# Design review: a nanobody against a pathogenicity island protein

An exposed tryptophan on a helix is the most distinctive residue of this site on the target, a pathogenicity island protein. Nearby, a second helix presents proline, leucine and methionine side chains before running into a loop of glycine and alanines.

Target sequence: MNKEEIKKIVVDYINKNESASYAELQWLFEKKGYDYKGKLLSCSDVCEHVVFWSGWNAEAFDLMTELLHEGVAYREPAHPLRYLMDGAALTLPKVQRAVQYKTDHWAPVVFVKGLDPELMTSQVKIKAEGTE

Starting nanobody (VHH): EVQLVESGGGLVQAGGSLRLSCAASGFTYGVLAWTWYRQAPGKEREWVAAIITRGNTLYADSVKGRFTISRDNSKNTVYLQMNSLKPEDTAVYYCNVTLRDDDGKKYNYWGQGTQVTVSS

All structures and outcomes here are computed predictions, and none comes from an experiment. Residues are numbered sequentially along each chain, without an antibody numbering scheme. Each step makes one substitution in the current lead, the best nanobody so far, and is judged against it.

At the start, the binder's Trp47, Ile52 and Leu58 cover a patch formed by target His79, Pro80, Leu81 and Leu84. Binder Leu32, Arg100 and Lys106 converge on target Asp86, and CDR3 also reaches target Trp27 and Lys31.

## CDR1 and CDR3 around target Asp86

Changing leucine 32 to methionine in CDR1 is predicted to be harmful. Leucine rests against target Asp86, whereas methionine only grazes the stretch from Leu84 to Gly87. The longer, more flexible chain seems to settle less well here, and leucine stays.

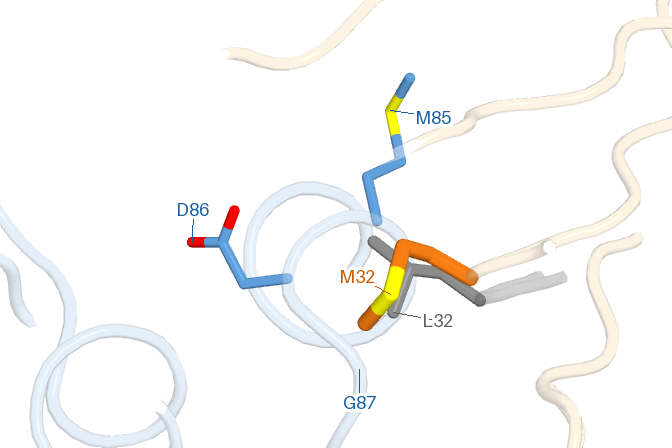
Leucine 32 to methionine beside target Met85, Asp86 and Gly87, with the old side chain gray, the new one orange and target residues blue. Each close-up shows one of several predicted models, with close polar atoms joined by dashes; some don't hold up in repeat predictions, and the text doesn't count them.

With arginine 100 to tyrosine in CDR3, predicted affinity falls sharply. Arginine lies against target Trp27 and hydrogen bonds to the backbone of Asp86, a double role that suits its long chain and flat, hydrogen-donating tip. The tyrosine variant cannot be placed reliably, so losing that role is only a plausible cause. Arginine is retained.

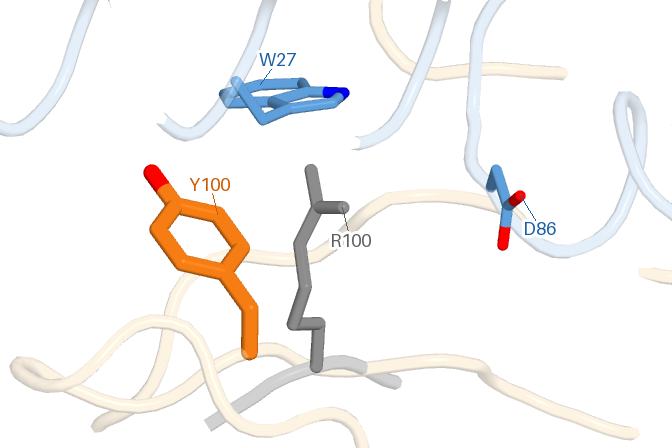
Arginine 100 to tyrosine, with target Trp27 and Asp86.

The next step takes leucine 32 to glutamine, and the modelled interface deteriorates. Like methionine, glutamine trades packing against target Asp86 for faint contact with Leu84 through Gly87. One is polar and the other is not, which suggests that their shared long, flexible shape is the problem. The starting design remains the current lead.

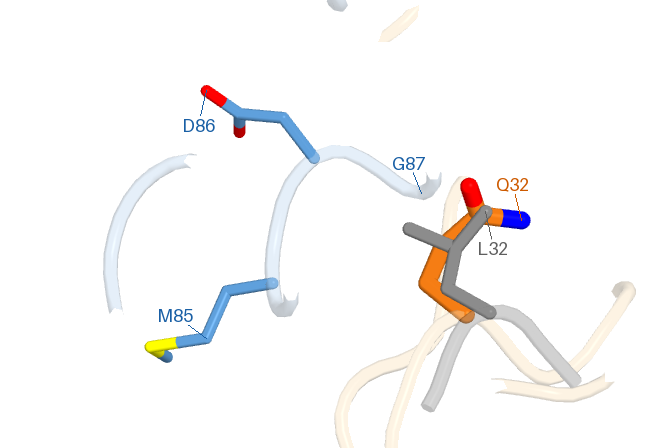
Leucine 32 to glutamine, with target Met85, Asp86 and Gly87.

## CDR2 over target Leu84

Changing isoleucine 52 to alanine is predicted to be helpful. Alanine keeps the contact with target Leu84 and adds one with Gly87, while binder Leu32 gains packing against target Met85. Removing bulk may let the nanobody sit closer to the end of the helix. This variant becomes the current lead.

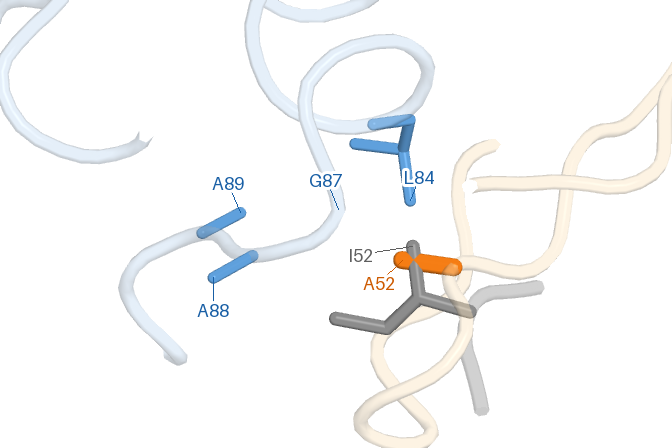
Isoleucine 52 to alanine, with target Leu84, Gly87, Ala88 and Ala89.

## CDR3 along the target's Trp27 helix

Aspartate 102 to glutamate leaves predicted affinity about level. The backbone of Asp102 hydrogen bonds to target Lys31, while glutamate only brushes Trp27 and Lys31. That bond apparently contributes little, at least when the negative charge is preserved. The current lead keeps aspartate.

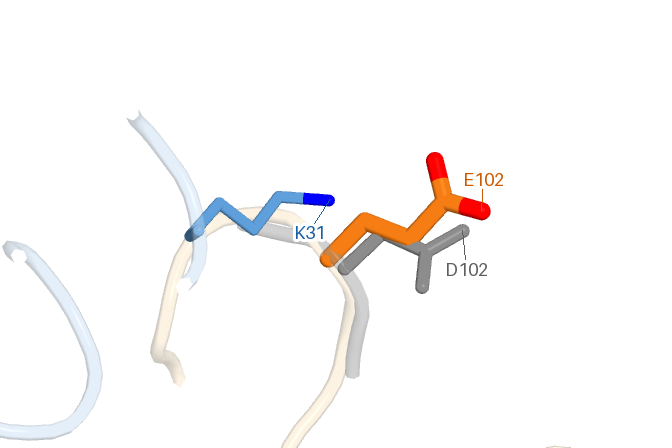
Aspartate 102 to glutamate, with target Lys31.

On changing glycine 104 to alanine, predicted affinity falls. Glycine makes only marginal contact with target Tyr13 and Trp27, and alanine packs against Trp27, so the contacts do not explain the loss. The loop may need a backbone shape that glycine adopts more easily, and glycine stays.

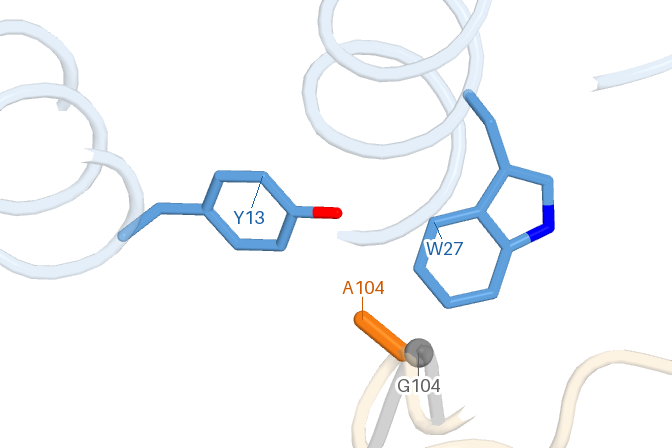
Glycine 104 to alanine, with target Tyr13 and Trp27.

## CDR2 against the target's Gly87 loop

Arginine 54 to glycine is predicted to be harmless, though it brings no gain. Arginine forms a salt bridge with target Glu30, shares a backbone hydrogen bond with Gly87 and leans on Ala88. Glycine keeps just a trace of contact with Gly87, and binder Asn56 loses its hydrogen bond to the target's Ala89 backbone. Arginine's contacts may be offset by the cost of ordering its long side chain. The substitution is not adopted.

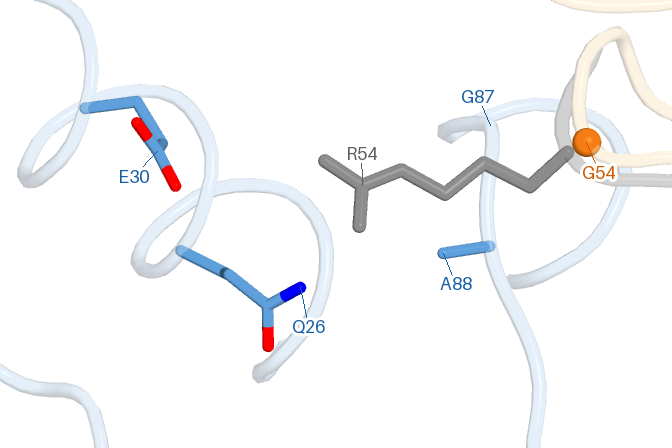
Arginine 54 to glycine, with target Gln26, Glu30, Gly87 and Ala88.

With alanine 52 to threonine, the modelled interface holds steady. Both residues sit against target Leu84 and Gly87. The position seems to have room for a small branched side chain, even though the larger isoleucine fares less well. Alanine is carried forward.

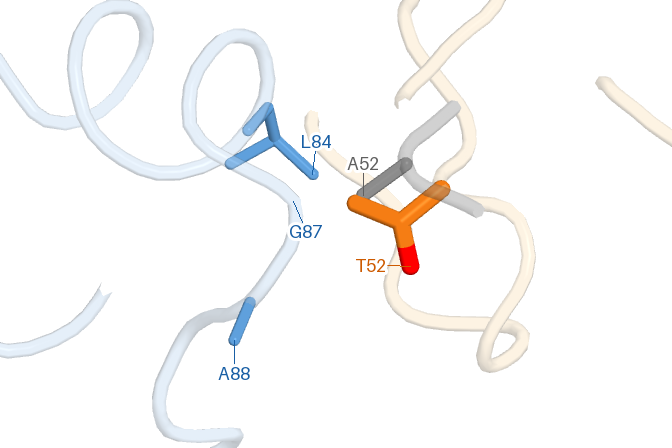
Alanine 52 to threonine, with target Leu84, Gly87 and Ala88.

Changing threonine 53 to isoleucine makes predicted affinity rise. Either side chain rests on target Gly87, so no new partner accounts for the gain. A larger nonpolar group may cover the exposed glycine backbone better or steady CDR2. Ile53 joins Ala52 in the current lead.

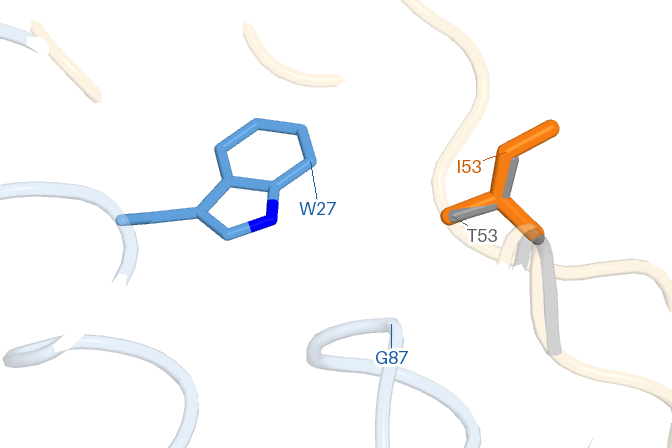
Threonine 53 to isoleucine, with target Trp27 and Gly87.

## The target helix from Pro80 to Asp86

Leucine 32 to tryptophan is predicted to be very harmful. In the current lead, leucine lies against target Met85, Asp86 and Gly87; tryptophan reaches Trp27 but gives up Met85. Binder Arg100 gains a salt bridge to target Asp86, while binder Lys106 loses one to target Glu24. The large ring probably disturbs the neighboring CDR3 contacts, and it is not kept.

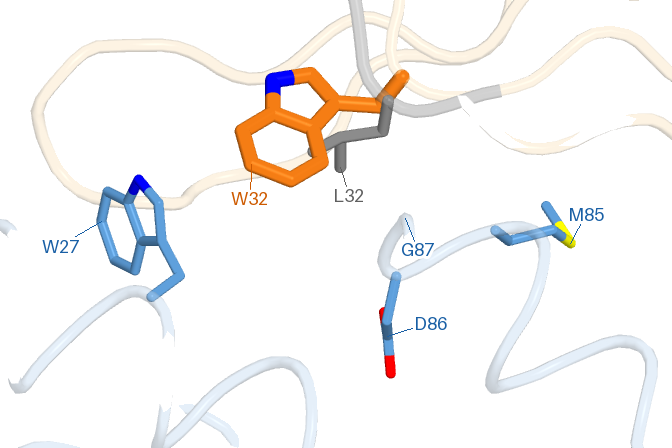
Leucine 32 to tryptophan, with target Trp27, Met85, Asp86 and Gly87.

After asparagine 108 to aspartate in CDR3, predicted affinity is essentially unchanged. Both residues only skim target Met85, so the added charge has no evident partner at this edge of the interface. Asparagine stays.

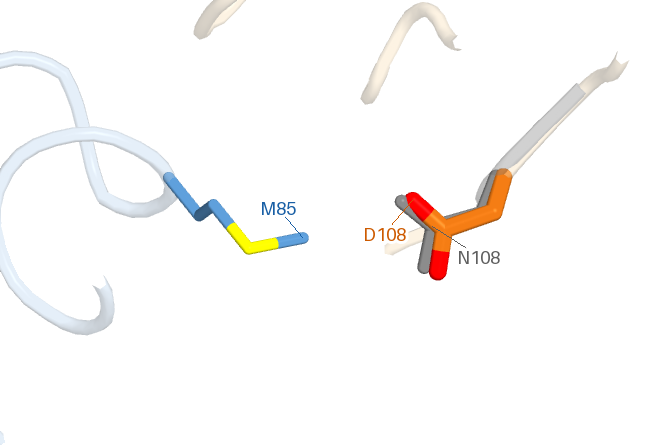
Asparagine 108 to aspartate, with target Met85.

The following step changes leucine 58 to phenylalanine in CDR2, and the modelled interface deteriorates severely. Leucine nestles among target Pro80, Leu81 and Leu84, a natural setting for a branched aliphatic chain. No dependable arrangement emerges for the phenylalanine variant. Its rigid ring may be too large for the space, and leucine is retained.

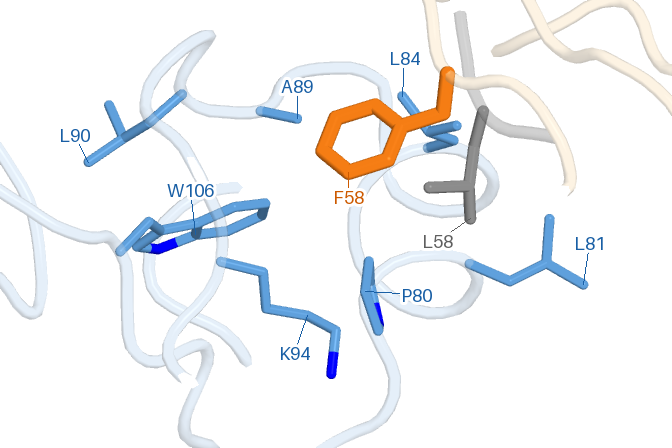
Leucine 58 to phenylalanine, with target residues including Pro80, Leu81, Leu84 and Lys94.

Leucine 32 to asparagine is predicted to be harmless. Asparagine keeps the packing against target Asp86 and Gly87 and meets Met85 through a hydrogen bond to its backbone. Binder Arg100 also regains a hydrogen bond to the target's Asp86 backbone. Asparagine resembles leucine in length and branching, so shape seems to matter more than polarity, although methionine and glutamine were judged in an earlier lead. With no clear gain, leucine stays.

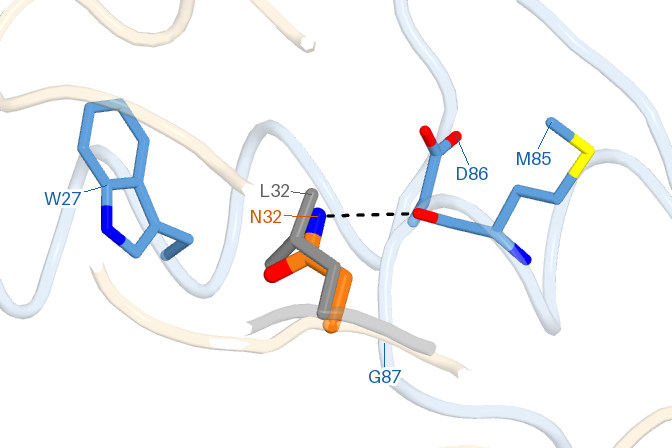
Leucine 32 to asparagine, with target Trp27, Met85, Asp86 and Gly87.

With threonine 35 to methionine in CDR1, predicted affinity falls. Threonine scarcely reaches target Leu81 and Met85. Methionine packs against Met85, but the binder's framework Trp47 loses its contact with target His79. The extra bulk may shift a neighboring contact that is worth more, and the current lead keeps threonine.

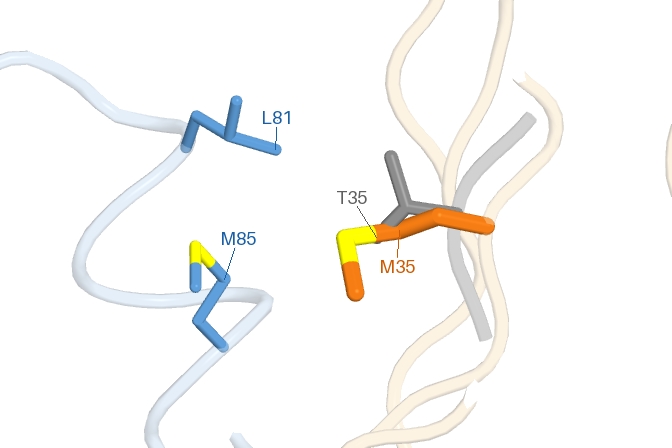
Threonine 35 to methionine, with target Leu81 and Met85.

## CDR2 between target Glu30 and Ala89

Arginine 54 to glycine, now made alongside Ile53, again leaves predicted affinity about the same. The contacts with target Glu30 and Ala88 and the backbone bond to Gly87 disappear, as does the bond from binder Asn56 to target Ala89. The repeat supports the idea that arginine offers little net benefit, but the current lead is unchanged.

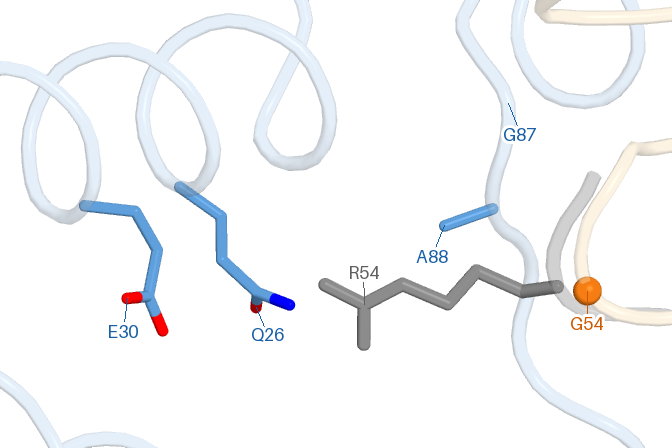
Arginine 54 to glycine, with target Gln26, Glu30, Gly87 and Ala88.

On changing arginine 54 to aspartate, the modelled interface improves. Aspartate gives up the salt bridge to target Glu30 and the backbone bond to Gly87, keeps the packing against Ala88 and hydrogen bonds to the backbone of Ala89. Since removing arginine alone is neutral, the gain probably comes from something aspartate adds. A short carboxylate is well suited to accepting a hydrogen bond from an exposed loop amide. The substitution is kept.

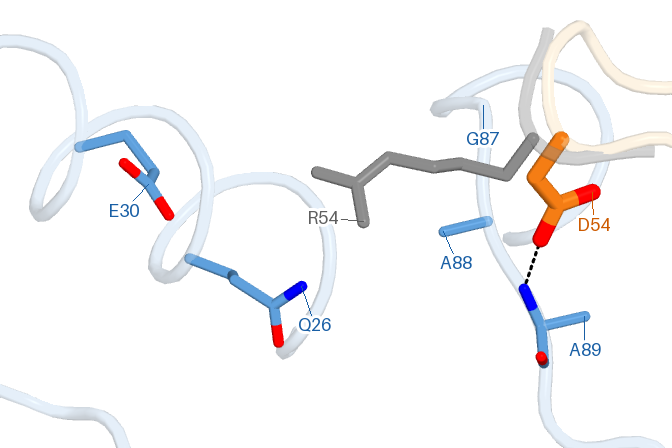
Arginine 54 to aspartate, with target Gln26, Glu30, Gly87, Ala88 and Ala89.

## The whole interface

The best design overall carries isoleucine 52 to alanine, threonine 53 to isoleucine and arginine 54 to aspartate, all in CDR2. Its predicted affinity is far above that of the start, and its interface is modelled with confidence.

Final nanobody: EVQLVESGGGLVQAGGSLRLSCAASGFTYGVLAWTWYRQAPGKEREWVAAIAIDGNTLYADSVKGRFTISRDNSKNTVYLQMNSLKPEDTAVYYCNVTLRDDDGKKYNYWGQGTQVTVSS

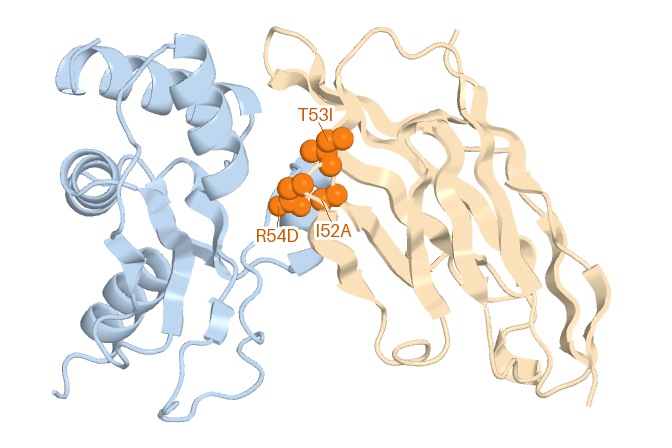
The final complex, with the target pale blue, the binder pale orange and the side chains that differ from the start as orange spheres.

The predictions favor a CDR2 that fits closely against target Leu84 and the loop from Gly87 to Ala89. That means a small residue at binder position 52 (alanine or threonine), the nonpolar isoleucine at 53 and aspartate at 54, which joins Asn56 in bonding to the target backbone. Binder Leu58 covers target Pro80, Leu81, Leu84 and Lys94, with binder Trp47 and Ala50 completing that patch. The roles of Trp47, Ala50 and Asn56 rest on contacts alone, as none is varied here.

Across the site, the predictions favor a compact leucine or asparagine at binder position 32, arginine at 100 against target Trp27, and glycine at 104. Binder Lys106, also unvaried, bridges to target Glu24 and Asp86, while binder positions 102 and 108 tolerate conservative substitutions. The choices to avoid are aromatic rings at 32, 58 and 100, long flexible chains at 32 and 35, and isoleucine's bulk at 52. On this target, a close fit appears to count for more than the extra contacts a larger side chain can reach.